Side-chain recognition between a minibinder and a Hymenobacter DUF7668 domain

The target is a DUF7668 domain-containing protein from Hymenobacter, with the sequence MAAGLFLGYLAIMNQHLSALMTQVVIDLVNGNYQKLVDESQEERQKPEWLEEAVRQYPGKLTQPPAEAFDGMDVYEIDGTHQVLAEFDLWVNNEPSDLTVKVLVYQPYENMRYTVWDLLVM

The starting binder is an 89-residue miniprotein: MDLEKLMSKLLDEMYLNVASSRFSVSRIEFVRLDDAPTIVLYASDKETGEEVYKGMAVIDGDKVTRTYQRLNRDRPPFEREFEVEDILR

Predicted complex (target, then binder):
């Protein structure tokens, strides 16, 4: 019972974070780098840095299937009201090691985030 | 330039990049690469214990080169150059 309630809480939290990451990935696929930087709460990335990271990676960034976001990694950051969400982007319709990292602020339903990094993991 | 502040910020960012349930930091080295102050961070896969990730930040004047590499994959390191000014903002 307690383990089931804990997993239920994680699933509910992950639904909000998955929706956020889905929108971030849509914007990356569509090349909306300025939008991502403008929506970021902290001055961490520049549009040209995100664009270069995508262009430097061989292949074409493609939209993942919806269920791919269920497997996204989420880490709470000790001493903060933030989580780090990591998602392996899809290139040529396959999962890749090009990873987007998004810092997400509580409360999670407000969709406040910062694109933290975009790098090969 | 305040080198201590720069290195502290770079290290915090490198830690955040691998602070995950997937990896754990296994070691951090402070070295000089051709006289450039350099931070090297290694991370291990939590399931296998194998060291699989290497991050580097090479500070050369007003530039920082950040390098990211999966050690268990046959790919060149992913490398990006940044202005120190942009990092410290």
């Amino acid at each position: 019972m307690a383990a089931g309630l804990f997993l239920g809480y994680l699933a509910i939290m992950n639904q909000h974070l998955s929706a956020l990451m889905t929108q971030v990935v849509i914007d990356l696929v569509n090349g909306n780098y300025q939008k991502l930087v403008d929506e970021s709460q902290e001055e961490r990335q520049k549009p040209e840095w995100l664009e270069e990271a995508v262009r430097q990676y061989p292949g074409k960034l493609t939209q993942p299937p919806a269920e791919a976001f269920d497997g996204m990694d989420v880490y709470e950051i000790d001493g903060t009201h933030q989580v780090l969400a990591e998602f392996d982007l899809w290139v040529n319709n396959e999962p890749s090691d090009l990873t987007v990292k998004v810092l997400v602020y509580q409360p999670y339903e407000n969709m406040r985030y910062t694109v933290w990094d975009l790098l090969v993991m | 330039m305040d080198l201590e502040k720069l290195m502290s910020k770079l290290l915090d960012e490198m830690y955040l990049n691998v602070a995950s349930s997937r990896f754990s930091v296994s070691r951090i080295e402070f070295v000089r690469l051709d006289d450039a102050p350099t931070i090297v961070l290694y991370a291990s896969d939590k399931e296998t214990g194998e060291e699989v990730y290497k991050g580097m930040a090479v500070i050369d004047g007003d530039k920082v080169t950040r390098t990211y590499q999966r050690l268990n994959r046959d790919r060149p390191p992913f490398e990006r150059e940044f202005e120190v000014e942009d990092i410290l903002r």

The site on the target spans a helix bearing Trp49, strands bearing Tyr75, Lys101, Trp116 and Leu119, loops bearing Arg44 and Asp97, and the terminal Met121. All structures and effects on binding described here come from computation, not experiment. Each variant mutates the parent sequence, the best binder so far.

Applied to the starting design, the loop mutations R22M and R73I are predicted to be roughly binding-neutral. Binder Arg22 forms salt bridges with target Asp73 and Asp88, and binder Arg73 with target Asp97. Neither hydrophobic replacement holds a steady contact, so these bridges appear dispensable here, perhaps because water competes for exposed charges. The parent stands.

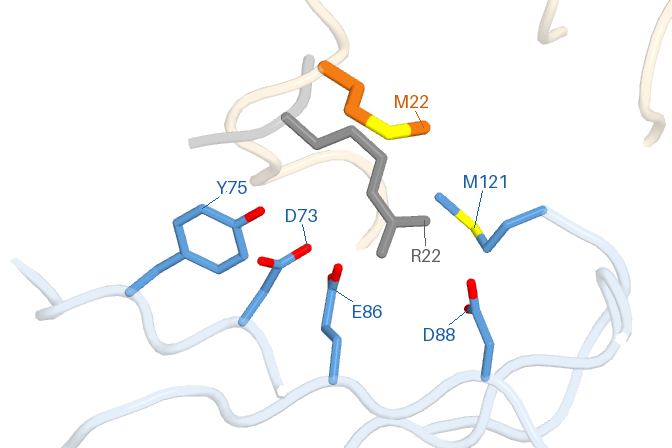
R22M near target Asp73 and Asp88, with the old side chain in gray, the new in orange and target residues in blue. Here and below, any dashes link polar atoms that lie close in one sampled model; the text counts only contacts that most of the models share.

Against the target, R22H with R75F, both in loops, makes for a better predicted binder. His22 gives up the arginine's salt bridges. Phe75 trades a hydrogen bond to target Tyr57 and a bridge to Asp97 for packing against Tyr57, Pro58 and Val120. Burying this nonpolar patch may explain the gain, although the mutations are not separated. This variant becomes the parent.

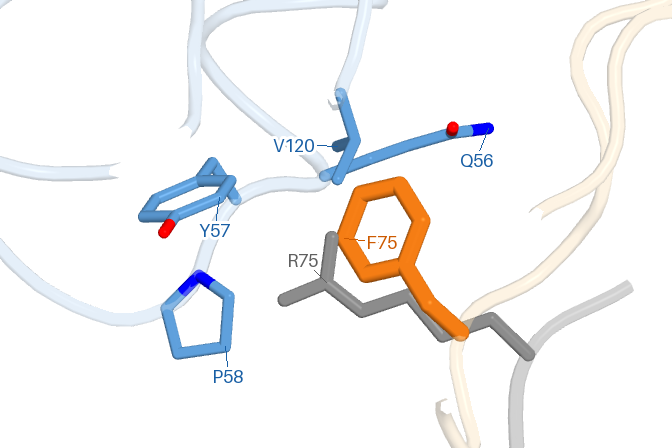
R75F near target Tyr57, Pro58 and Val120, with the old binder laid onto the new pose.

Once F23L in strand 1 and R70F in strand 4 are in the sequence, predicted affinity is far lower. In the parent, both positions rest against target Met121, and Arg70 also hydrogen-bonds to its backbone and pairs with Asp97. Leucine lacks the broad ring face, and phenylalanine cannot make those polar bonds. The variant has no reliable placement, and the parent is kept.

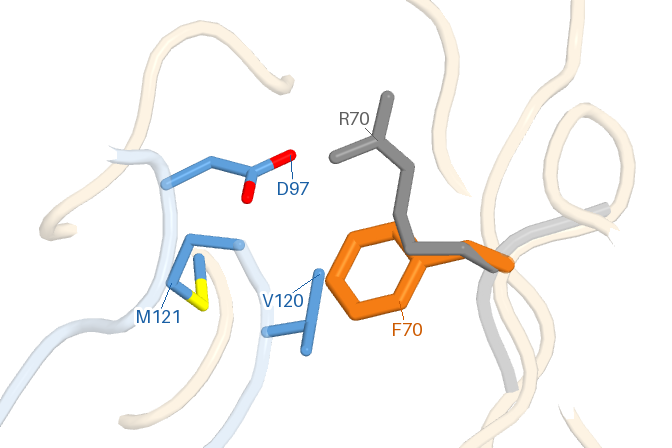
R70F near target Asp97, Val120 and Met121, with the variant laid onto the earlier pose.

Applied to the parent sequence, I59V in strand 3 with R73E in a loop is predicted to disfavor binding. Position 59 has no steady target contact either way. Glu73 replaces a salt bridge to target Asp97 with a like charge beside it. Since isoleucine was tolerated earlier, repulsion is a likelier cause than the missing bridge. Neither mutation is retained.

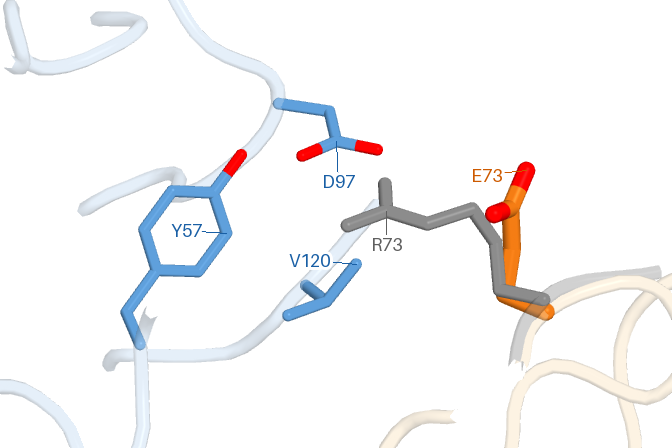
R73E near target Tyr57, Asp97 and Val120.

The pair F23P and R73Y makes for a far worse binder in the prediction, with no dependable pose, and is discarded. Tyrosine removes the loop's bridge to target Asp97, a loss the binder has survived before. Proline is more suspect: it removes the ring lying against target Met121 and a backbone NH from strand 1.

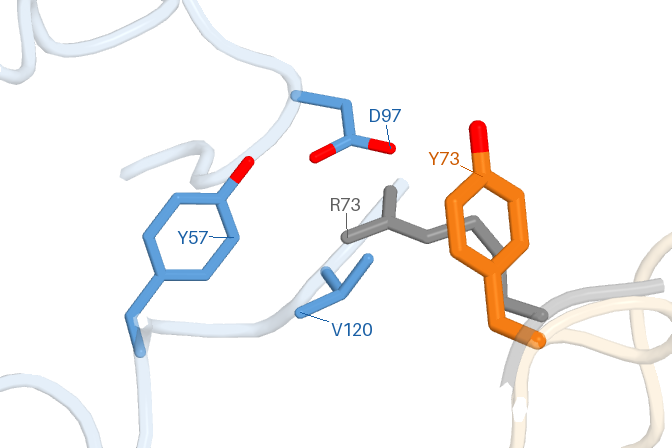
R73Y near target Tyr57, Asp97 and Val120, with the variant laid onto the earlier pose.

With L16E in helix 1 and F82I in strand 5, expected affinity is far lower. Binder Leu16 nestles against target Ile77, Leu84 and Trp116, a hydrophobic surface where a carboxylate would be costly to bury. Isoleucine meanwhile removes the aromatic partner of target Trp49. Either could explain the uncertain docking, and the parent remains.

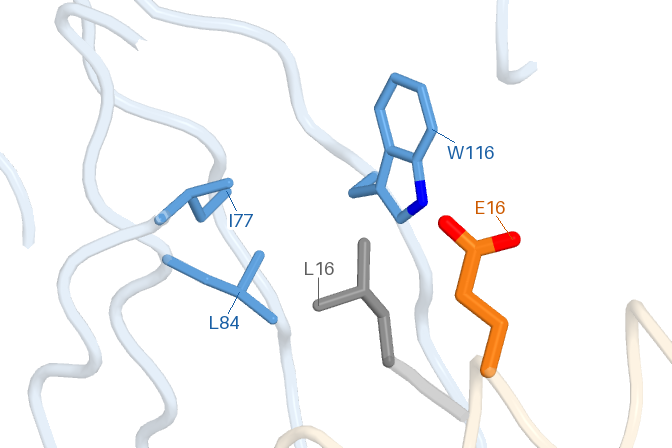
L16E near target Ile77, Leu84 and Trp116.

Applied to the parent, Y53K in strand 3 with F82L is predicted to disfavor binding strongly. Binder Tyr53 lies against target Leu119 and Phe82 against Trp49. A flexible, charged lysine and a smaller leucine probably cover these nonpolar groups less well than rings do. No trustworthy pose emerges, and both are dropped.

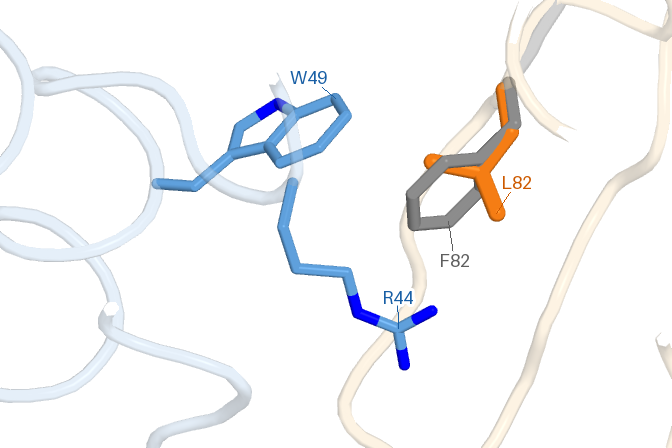
F82L near target Arg44 and Trp49, with the variant laid onto the earlier pose.

Y68L in strand 4 with D86E in helix 2 makes for a worse predicted binder and is not adopted. Leu68 still meets target Leu119, and Glu86 remains near the like-charged target Glu43. Elsewhere, binder Asn17 loses its hydrogen bond to target Asp117, while Tyr53 gains contacts at the target's terminus. These mixed changes do not clearly explain the decline.

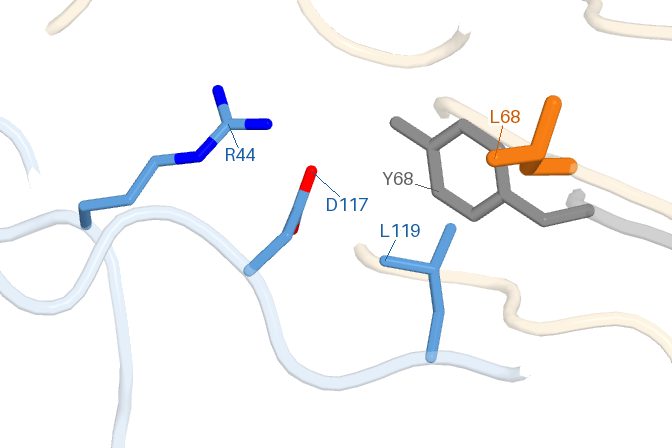
Y68L near target Arg44, Asp117 and Leu119.

Once V18Y in helix 1 and Y68N are in the sequence, predicted affinity is about unchanged. Position 18 only grazes the target with either residue. The small, polar Asn68 withdraws from target Leu119, while binder Tyr53 gains packing and a backbone hydrogen bond at Met121, possibly in compensation. A ring at 68 thus seems optional. The parent stays.

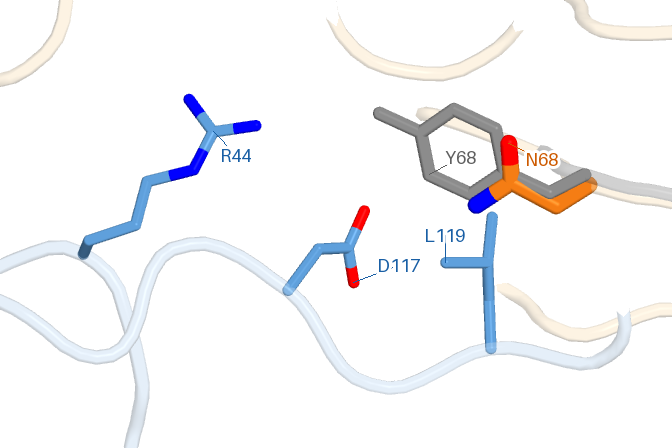
Y68N near target Arg44, Asp117 and Leu119.

Applied to the parent, E13L in helix 1 with F23A is predicted to weaken binding greatly, leaving the pose unresolved. Leucine cannot reproduce the salt bridge from Glu13 to target Arg44, and alanine strips away the ring against target Met121. Blame cannot be apportioned, though this again pairs loss of Phe23 with a large decline. Both are set aside.

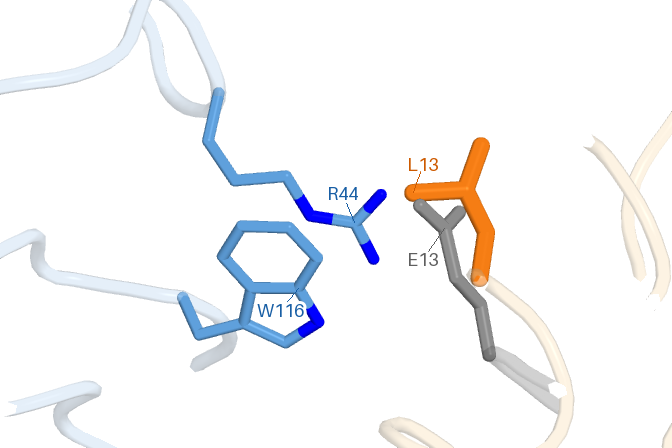
E13L near target Arg44 and Trp116.

R80K with F82L, both in strand 5, makes for a far worse predicted binder that cannot be placed with confidence. Both original residues contact target Trp49, and Arg80 also bonds to its backbone and pairs with Glu52. Lysine keeps the charge but not the flat guanidinium, so the tryptophan loses both planar neighbors. The parent is unchanged.

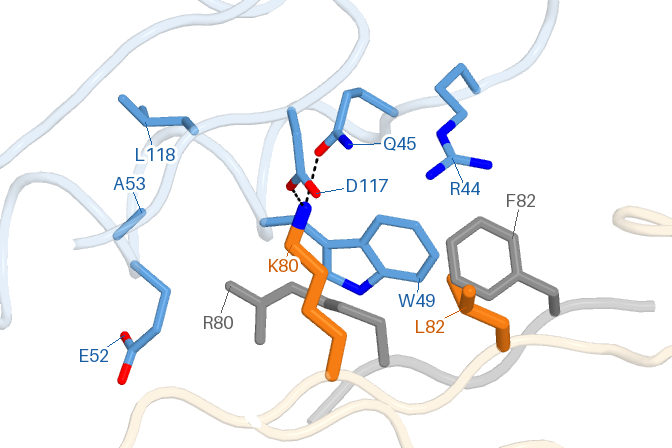
R80K and F82L near target Trp49, Glu52 and Asp117.

With R70F and F82Y in the sequence, expected affinity is lower, and the parent is retained. Phe70 lies against target Leu119, Val120 and Met121 but forfeits the arginine's polar bonds, a plausible cost. Tyr82 preserves the Trp49 contact and adds a hydrogen bond to the backbone of target Arg44. The pose survives, suggesting that F23L contributed to the earlier, larger loss with R70F.

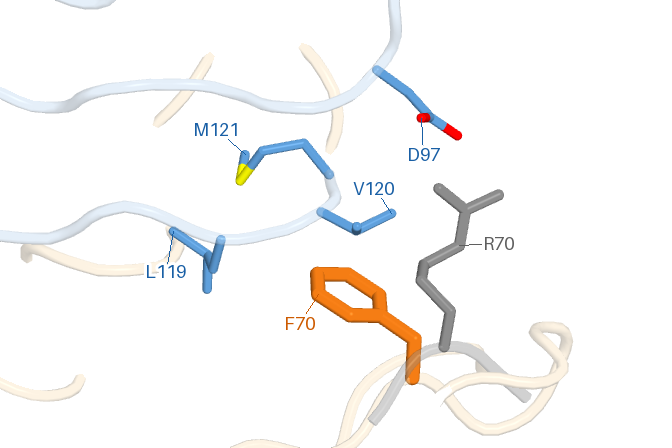
R70F near target Asp97, Leu119, Val120 and Met121.

Applied to the parent, P76I in a loop with E81R in strand 5 is predicted to disfavor binding. The original residues merely brush target Gln56 and Trp49, respectively, so direct contacts do not explain the loss or the uncertain pose. Proline may help by stiffening the loop. Neither mutation is kept.

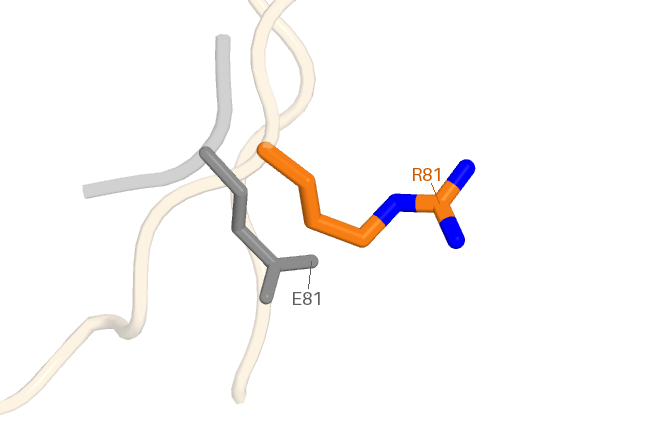
E81R, with no target residue close enough to be drawn.

E13K with R80Q makes for a far worse predicted binder, without a credible pose, and is rejected. Lys13 would bring a positive charge to target Arg44, where glutamate supplied a complementary one. Gln80 is shorter than arginine and cannot form its salt bridge with target Glu52. Charge matching probably suffers at both places.

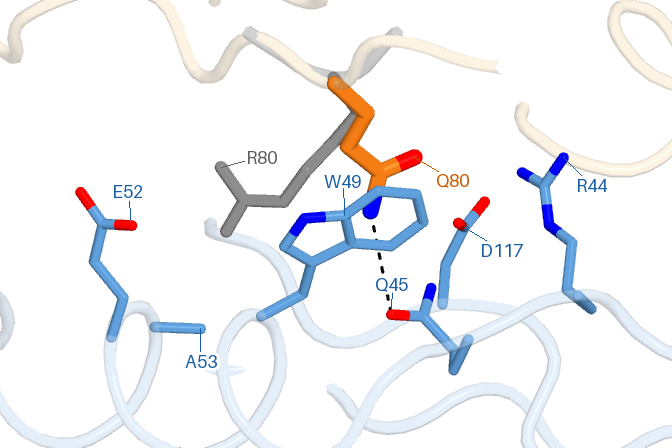
R80Q near target Trp49, Glu52 and Asp117.

Once the loop mutations A19N and S21A are in the sequence, predicted affinity is higher. Asn19 keeps alanine's contact with target Tyr75 and adds hydrogen bonds to Glu86 and, through the backbone, Lys101. Position 21 only skims target Asp73 and Tyr75 before and after. The new bonds offer a possible explanation, and the variant becomes the parent.

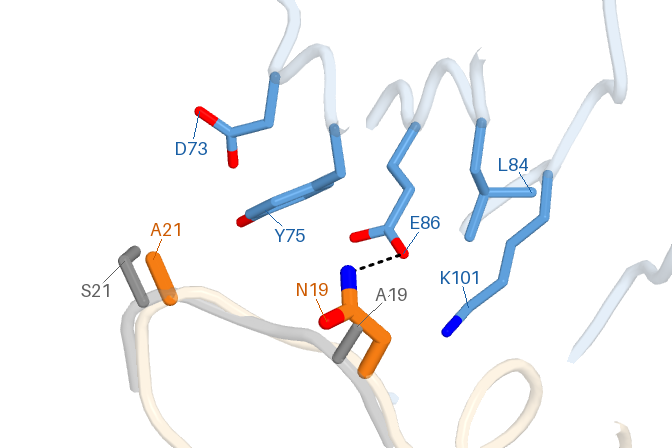
A19N and S21A near target Asp73, Tyr75, Glu86 and Lys101.

Applied to this parent, N19A with E79V in strand 5 is predicted to be about binding-neutral. Ala19 loses the asparagine's bonds and only lightly meets target Tyr75, while position 79 has no steady contact either way. Those bonds may therefore matter less than they seemed, unless valine offsets their loss. The parent keeps Asn19 and Glu79.

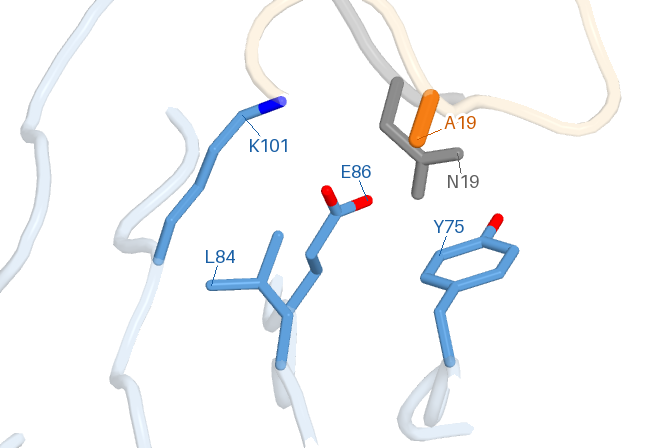
N19A near target Tyr75, Glu86 and Lys101.

R66E in strand 4 with F75K in a loop makes for a far better predicted binder. Glu66 has no steady contact but removes a positive charge near target Arg44. Lys75 exchanges nonpolar packing for a salt bridge to target Asp97. Elsewhere, binder Glu13 settles against Arg44 and Asn17 against target Asp117 and Leu119, while Asn19 loses its bond to Glu86. Improved charge complementarity is a reasonable inference, though neither mutation is isolated. Both enter the parent.

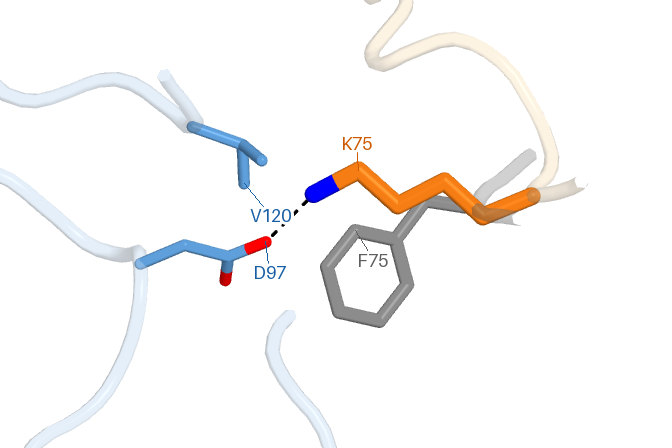
F75K near target Asp97 and Val120, with the old binder laid onto the new pose.

With E13W and, in strand 5, F78G, expected affinity is lower. Trp13 touches target Arg44, Trp49 and Trp116 but gives up the salt bridge to Arg44. Gly78 abandons the ring's packing against target Gln56, Leu119 and Val120, and may loosen the strand. The added aromatic contact apparently cannot repay these losses, so the parent stands.

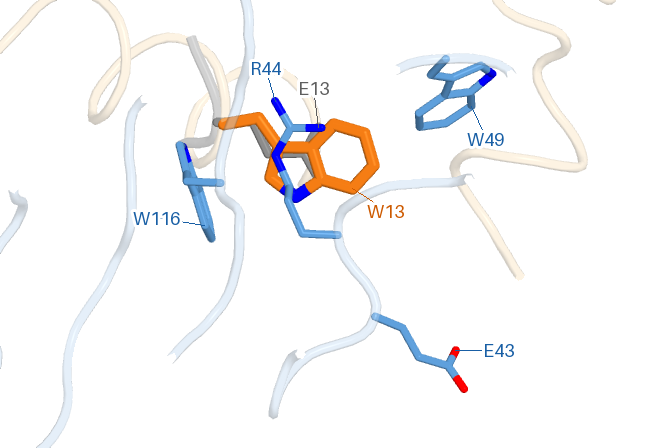
E13W near target Arg44, Trp49 and Trp116.

Applied to the parent, R70E with F82I is predicted to disfavor binding strongly, and no firm pose is found. Glutamate cannot donate arginine's hydrogen bond to the backbone of target Met121, and isoleucine again deprives target Trp49 of a partner ring. Neither is carried forward.

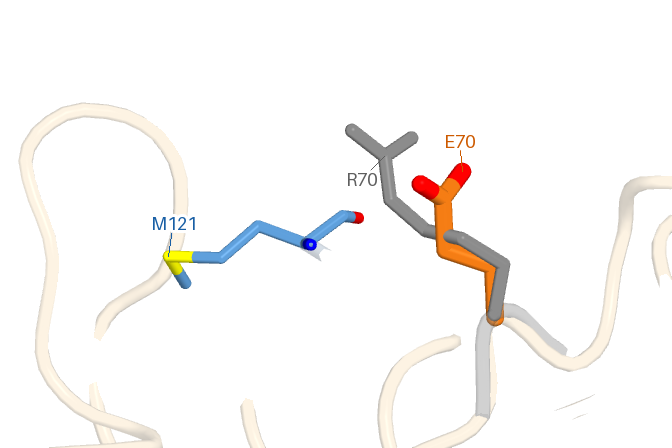
R70E near target Met121, with the variant laid onto the earlier pose.

The best design carries A19N, S21A, R22H, R66E and R75K. It has a confidently modelled interface and is predicted to bind far better than the start: MDLEKLMSKLLDEMYLNVNSAHFSVSRIEFVRLDDAPTIVLYASDKETGEEVYKGMAVIDGDKVTETYQRLNRDKPPFEREFEVEDILR

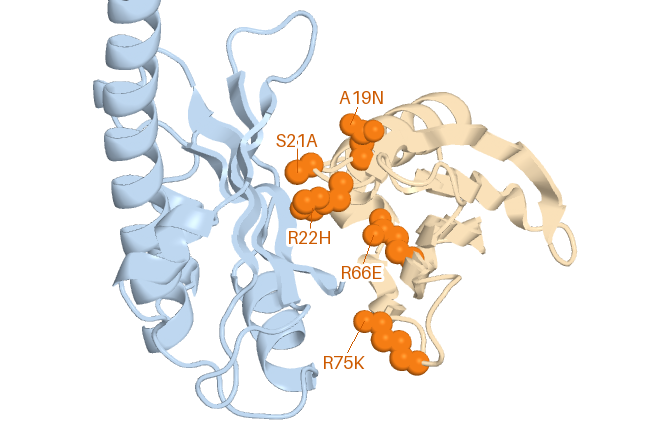
The final complex, with the target pale blue, the binder pale orange and side chains that differ from the start as orange spheres.

The predictions favor a binder that covers the target's nonpolar groups with rings: Phe82 at Trp49, Phe23 and Tyr53 at Met121, and Phe78 at Leu119 and Val120. Every variant that loses the ring at 23 or 82 is predicted to be far worse. A hydrophobic Leu16 suits target Trp116, while Asn17 and Arg70 supply hydrogen bonds to target Asp117 and the Met121 backbone. Arginine is also favored at 80, where it finally pairs with target Asp117.

Around these anchors, the predictions favor matched charges: glutamate at 13 and 66 near target Arg44, and lysine at 75 facing target Asp97. Positions 19, 22 and 79 appear more permissive. Acids at 16, 70 or 73, lysine at 13, and glycine at 78 look best avoided. Because the mutations come in pairs, each preference remains an inference.